# Mutating a nanobody against a PucR family regulator

The nanobody covered a mostly helical surface, with adjoining loops, on a PucR family transcriptional regulator from an unclassified Paenibacillus. The target sequence may represent just one domain. All structures and binding outcomes here were computed, not measured.

Target: MSIRQPAEDLNAFMAEVFEPLQPAKGQTGGLEETLMTYMACGGSAVQAAAALHIHINTLYQRIHKIEEILGMSLSNQEHLLHLQLVCYLKQTYRSS

Starting nanobody: EVQLVESGGGLVQAGGSLRLSCVASGITLKGRELAWYRQPPGNERDWVATIYRTETYYADSVKGRFTVSRDNAKNTLYLQMNSLEPEDTATYYCWDQKYRIWGQGTLVTVSS

Predicted structure:
Amino acid sequence: MSIRQPAEDLNAFMAEVFEPLQPAKGQTGGLEETLMTYMACGGSAVQAAAALHIHINTLYQRIHKIEEILGMSLSNQEHLLHLQLVCYLKQTYRSS
Amino acid sequence: EVQLVESGGGLVQAGGSLRLSCVASGITLKGRELAWYRQPPGNERDWVATIYRTETYYADSVKGRFTVSRDNAKNTLYLQMNSLEPEDTATYYCWDQKYRIWGQGTLVTVSS
């Protein structure tokens, strides 16, 4: 039985999503930035690709990679809500 | 009420063609970011194609075989699917980015 501080619980909650997305050596970077930008653009692939300065096919490939890593799907409403919340918290949280 | 209704699915032999339609009511499709997705049996939905204004984009697996288009007068999104392969078997959905709504889907079965 452990008691967690509220800030530690938020950090753990966010880390479940963002820690797996960190680039490994030799792996494609930018997955966290891609997820954050996609959510900030309201799920618009066109706008997110423009904001990231990448081709839309690359954006969709990165989204697919994110889904594989997390075991989630952005077409699943519960998964989408989860990721939207985590991205919102990351945006508003100043210390990790 | 806002609705997207897909139609045009069916059984087709490999190498064949189908045209899917997505008719919208309650919203106007002109200029919107619209997409086709597909869900193969037992799998998650995968992106197929996107149209925004006059720009069209395709997943690598369908590029050159599928064409997305929009008829603003009929308020309808289309997906022309040529050179169909068994791997194209899926339920196909249209999706509207602004309202984040899906249609009910239309089943496409490609037999070898």

Numbering runs sequentially along each chain, without an antibody scheme. In the starting model, CDR1 and CDR3 met the target's stretch from Gly42 to Val46, CDR2 reached Val46, Ile56, Asn57 and Tyr60, and the framework touched Tyr60, Gln61, Ser73 and Ser75. Each step mutated the running best, initially this starting design, and was compared with it.

Step 1. E33Q/Y52P changed the binder's Glu33 in CDR1, which hydrogen-bonded to target Ser44 and the Ala45 backbone, and Tyr52 in CDR2, which shared target Val46 with it. Predicted affinity was far lower. No reliable pose emerged. Losing the carboxylate or constraining CDR2 with proline could each have been responsible.

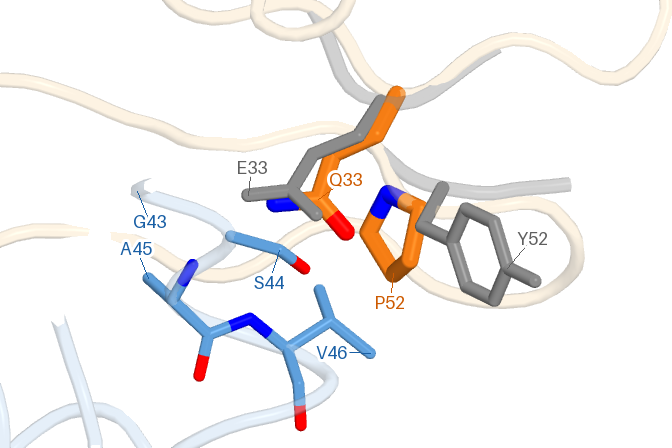
E33Q/Y52P laid onto the earlier pose, with old side chains gray, new ones orange and target Gly43 to Val46 blue. Each close-up shows one of several predicted models, with close polar atoms joined by dashes; the discussion ignores those that don't recur across predictions.

Step 2. R32N/K98P replaced basic residues in CDR1 and CDR3, neither in steady contact with the target. The predicted effect was about neutral, and the starting design was kept. The replacements made no steady contact either, suggesting that these side chains lay outside the interface.

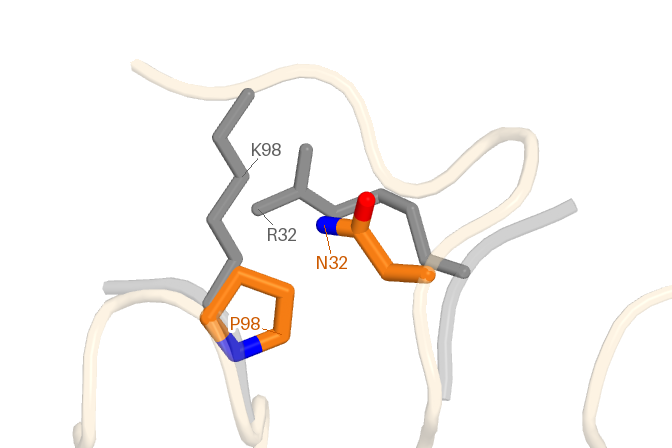
R32N/K98P, with no target residue near enough to draw.

Step 3. T50S/Y57F altered two CDR2 residues: Thr50, hydrogen-bonded to target Tyr60, and Tyr57, resting on target Ile56. The pair ranked lower. Its pose was uncertain, so the cost could not be assigned to either the missing methyl or the missing hydroxyl.

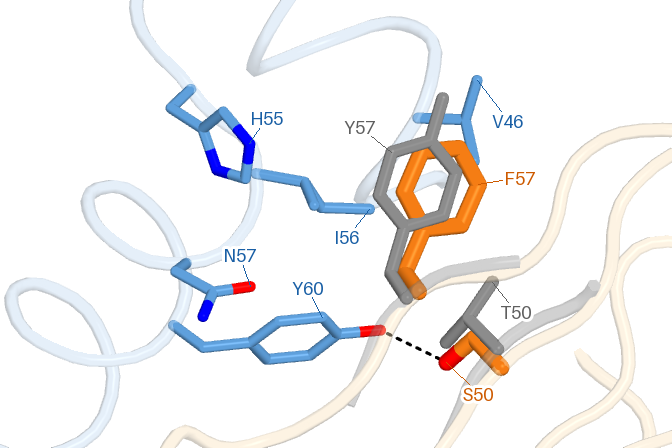
T50S/Y57F beside target Val46, His55, Ile56, Asn57 and Tyr60.

Step 4. Y52R exchanged the CDR2 ring lying against target Val46 for a long, charged side chain. The modelled interaction got weaker. Arginine hydrogen-bonded to target Ser44 and touched Val46 and Gln47, while binder Tyr57 also reached Val46. Despite these additions, a ring may simply have been the better cover for a hydrophobic valine.

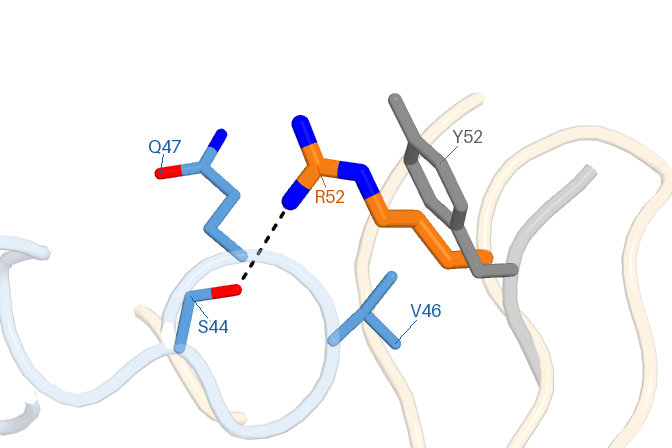
Y52R with target Ser44, Val46 and Gln47.

Step 5. T50I removed the CDR2 hydroxyl that bonded to target Tyr60. This was predicted to strengthen binding, and it became the running best. Isoleucine packed against target Ile56 and Tyr60, and new framework hydrogen bonds linked binder Tyr37 to target Tyr60 and binder Asp46 to target His64. A nonpolar side chain probably suited this patch, especially as the tyrosine found another polar partner.

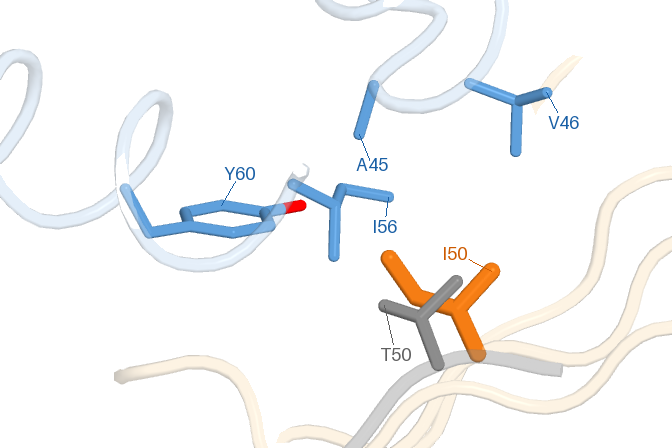
T50I among target Ala45, Val46, Ile56 and Tyr60.

Step 6. Q97F replaced the CDR3 glutamine that hydrogen-bonded to the backbone of target Gly42 and lay against Ser44. The predicted effect was strongly negative. The complex could not be modelled with confidence, plausibly because phenylalanine offered the loop backbone bulk but no hydrogen bond.

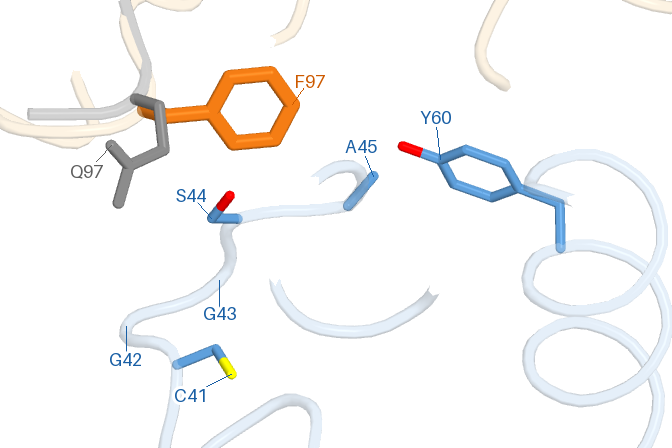
Q97F laid onto the earlier pose, near target Cys41 to Ala45 and Tyr60.

Step 7. E33Y put an aromatic ring in place of the CDR1 carboxylate that engaged target Ser44, Ala45 and Val46. The variant ranked far lower, with no dependable pose. Tyrosine presumably could not reproduce glutamate's compact hydrogen bonding to both the serine and the neighbouring backbone.

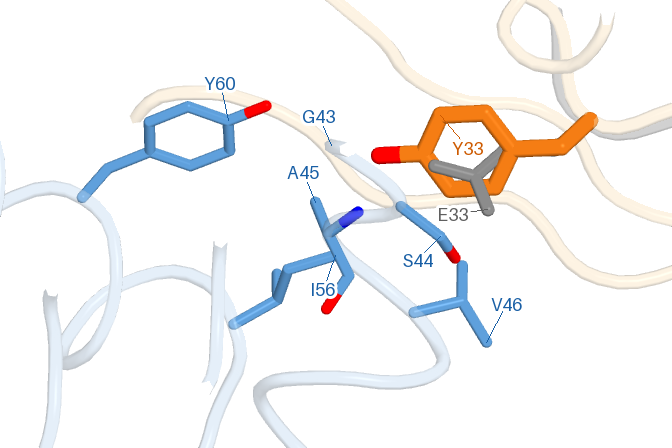
E33Y laid onto the earlier pose, near target Gly43 to Val46, Ile56 and Tyr60.

Step 8. R100F changed a CDR3 arginine that had initially bonded to the backbone of target Gly42 but now only grazed Gly42 and Gln84. Predicted affinity was lower. Phenylalanine settled against target Leu80 alone, apparently too little to compensate for removing the arginine.

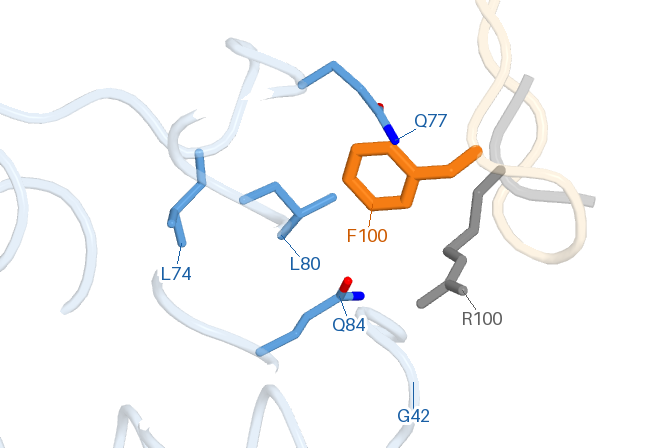
R100F with target Gly42, Leu74, Gln77, Leu80 and Gln84.

Step 9. R100W replaced the same arginine, loosely placed by target Gly42 and Gln84, with tryptophan. The modelled interaction got stronger, and the mutation was carried forward alongside T50I. The indole spread across target Tyr38, Met39, Gly42, Gly43 and Leu80, probably being broad enough to bridge the hydrophobic side chains and the glycine loop. Binder Tyr57 gained contact with target Val46, while binder Asp46 stopped packing against target His64 and binder Tyr58 lost its backbone bond to target Asn57.

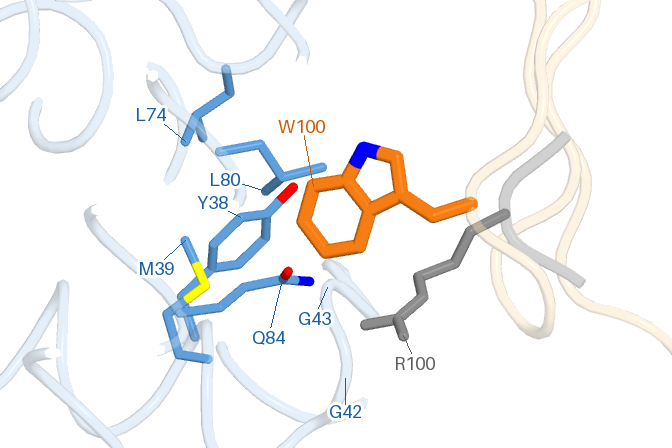
R100W with target Tyr38, Met39, Gly42, Gly43, Leu74, Leu80 and Gln84.

Step 10. Y52R again replaced the tyrosine on target Val46, now with Ile50 and Trp100 present. It was predicted to weaken binding greatly. Arginine still touched Val46, but the pose shifted, and binder Glu33, Arg45 and Ile50 lost their packing against target Val46, Ser75 and Tyr60, respectively. The tyrosine may therefore have helped seat the whole nanobody.

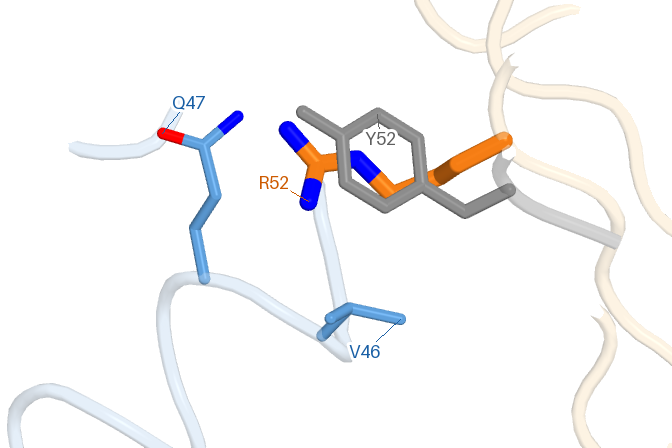
Y52R beside target Val46 and Gln47.

Step 11. W100M substituted a flexible chain for the CDR3 indole covering target Tyr38, Met39, Gly42, Gly43 and Leu80. The design ranked lower. Like phenylalanine earlier, methionine reached only Leu80, suggesting that this site needed breadth as well as hydrophobicity.

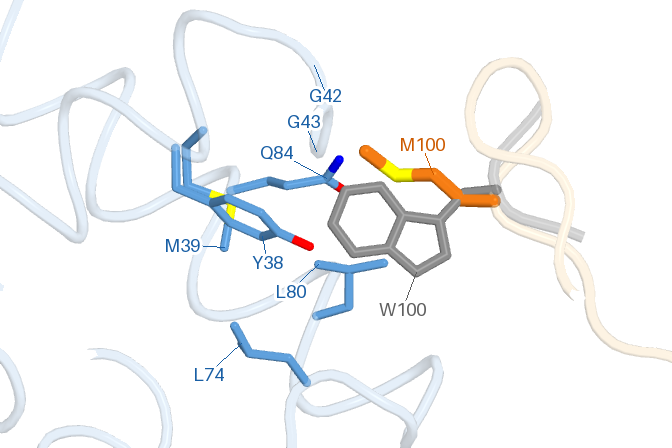
W100M with target Tyr38, Met39, Gly42, Gly43, Leu74, Leu80 and Gln84.

Step 12. Y57D/W95R introduced charges at the binder's Tyr57, which lay on target Val46 and Ile56, and at Trp95 in CDR3, which brushed target Gly43. Predicted affinity fell sharply. No trustworthy pose was found. Aspartate seemed a poor match for those aliphatic residues, although losing Trp95 might have mattered as much.

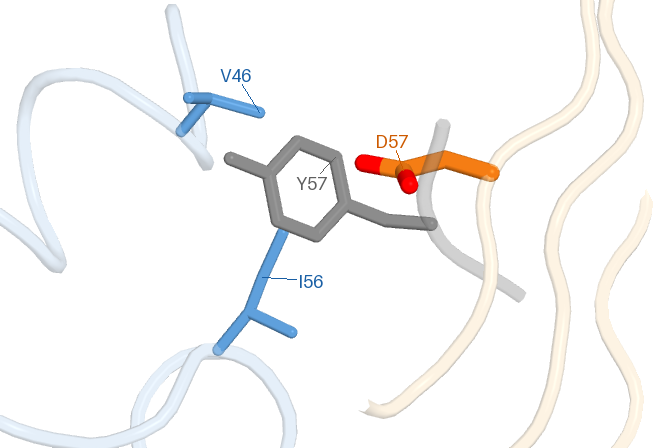
Y57D beside target Val46 and Ile56.

Step 13. I50V/Y57W shortened the CDR2 residue against target Tyr60 and enlarged the ring over target Val46 and Ile56. The predicted effect was positive, making this the running best, with Trp100 retained. Both new residues kept their predecessors' partners. Binder Trp100 additionally reached target Leu74, and binder Asp60 lost a hydrogen bond to target Asn57. The smaller valine may have accommodated the larger ring, but neither mutation was tested alone.

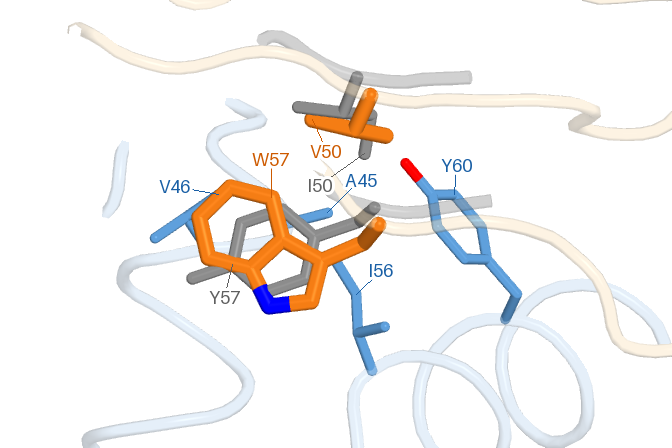
I50V/Y57W with target Ala45, Val46, Ile56 and Tyr60.

Step 14. V50G/W100F trimmed the binder's Val50, against target Tyr60, and Trp100, which spanned the patch from target Tyr38 to Leu80 and now hydrogen-bonded to the Leu74 backbone. The modelled interaction got much weaker, and the pose was unresolved. Both mutations removed nonpolar surface, and phenylalanine lacks the indole NH, so either could have contributed.

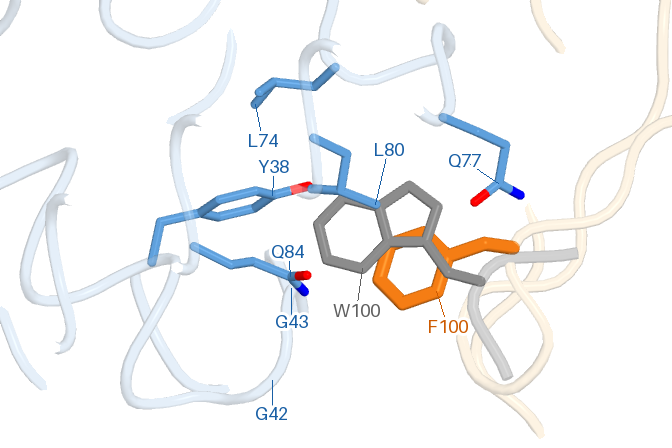
W100F with target Tyr38, Gly42, Gly43, Leu74, Gln77, Leu80 and Gln84.

Step 15. E33Y was applied to the current design, where the glutamate still bonded to target Ser44 and the Ala45 backbone. Once more the variant ranked far lower and had no credible pose. The added packing elsewhere apparently could not substitute for this polar anchor.

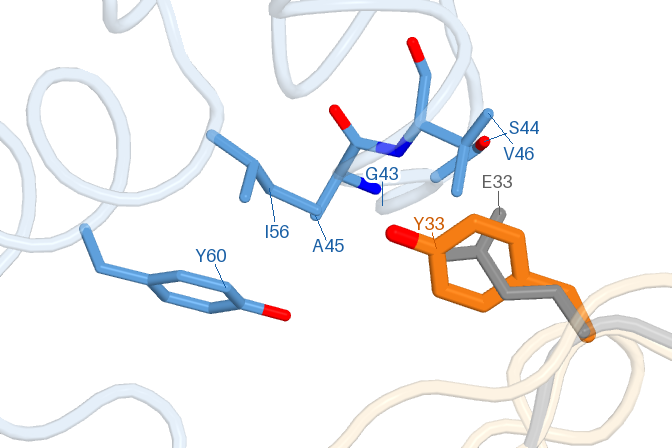
E33Y laid onto the earlier pose, beside target Gly43 to Val46, Ile56 and Tyr60.

Step 16. Q97R lengthened and charged the CDR3 residue bonded to the backbone of target Gly42. Predicted affinity was much lower. Arginine lay along target Gly42, Gly43 and Ser44 without making that bond, and binder Trp100 lost contact with Gly42. Binder Asp60 regained its bond to target Asn57, but glutamine's precise fit to the loop probably counted for more.

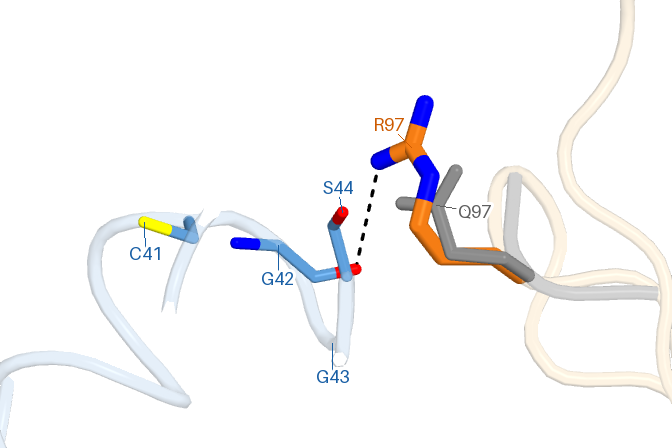
Q97R with target Cys41, Gly42, Gly43 and Ser44.

Step 17. Y58A/W95F reduced two peripheral aromatics, Tyr58 in CDR2 and Trp95 in CDR3, which only skimmed target Asn57 and Gly43, respectively. Together they were predicted to weaken binding substantially. Alanine still skimmed Asn57 and phenylalanine made no steady contact, while binder Asp60 bonded to target Asn57 and binder Gln97 touched target Gly43. These contacts did not explain the drop; the larger rings may have supported the nanobody's own loops.

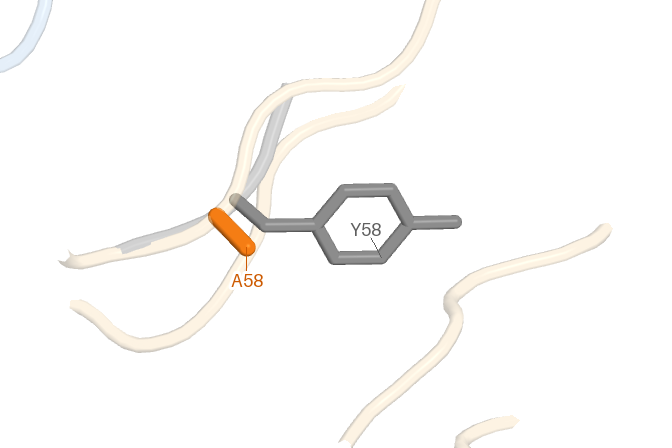
Y58A, with no target residue near enough to draw.

Step 18. V50F/Q97H placed rings at the binder's Val50, against target Tyr60, and Gln97, bonded to the backbone of target Gly42. The predicted effect was strongly negative. No convincing pose remained. Crowding at position 50 and loss of the glutamine's bond were both plausible causes.

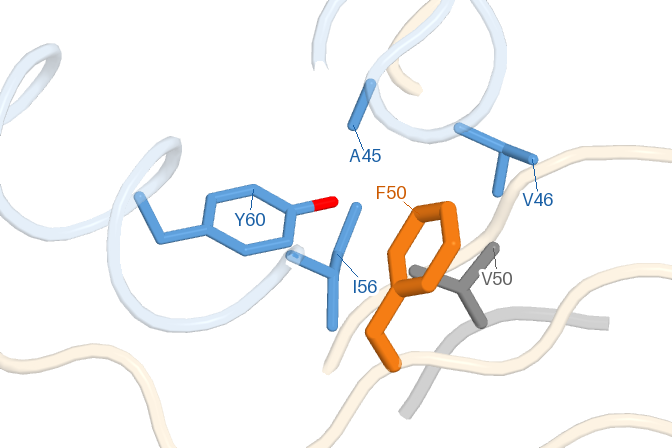
V50F among target Ala45, Val46, Ile56 and Tyr60.

The overall best came from step 13 and carried T50V/Y57W/R100W relative to the start. It ranked far higher than the starting design, with a confidently predicted interface.

Final nanobody: EVQLVESGGGLVQAGGSLRLSCVASGITLKGRELAWYRQPPGNERDWVAVIYRTETWYADSVKGRFTVSRDNAKNTLYLQMNSLEPEDTATYYCWDQKYWIWGQGTLVTVSS

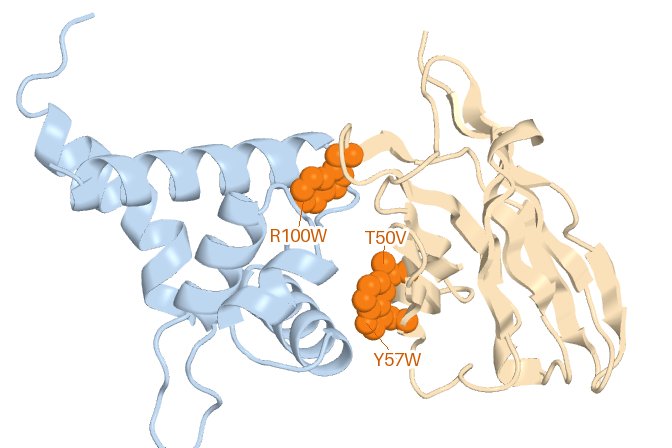
The final complex, with the target pale blue, the binder pale orange and side chains differing from the start as orange spheres.

For this target, the predictions favored precise polar contacts to the Gly42 to Ala45 stretch, flanked by hydrophobic packing. The binder's Glu33 and Gln97 supplied the hydrogen bonds, and every variant replacing either ranked far lower. Position 100 favored tryptophan, which covered target Tyr38, Met39, the glycine pair, Leu74 and Leu80 more fully than phenylalanine or methionine could.

In CDR2, the predictions favored valine or isoleucine at position 50 against target Tyr60, tyrosine at 52 on target Val46, and a large aromatic at 57 over target Val46 and Ile56, with tryptophan supported only in combination with Val50. The framework completed the interface, with binder Trp47 on target Ile56, Asn57 and Tyr60, binder Glu44 bonded to target His64, and binder Arg45 and Trp102 on target Ser75, though none of these was varied.

The changes to avoid were aromatics at binder position 33, phenylalanine or arginine at 97, and arginine at 52. Paired mutations also cautioned, less conclusively, against very small or bulky residues at 50, aspartate at 57, and trimming Tyr58 and Trp95 merely because they hardly touched the target.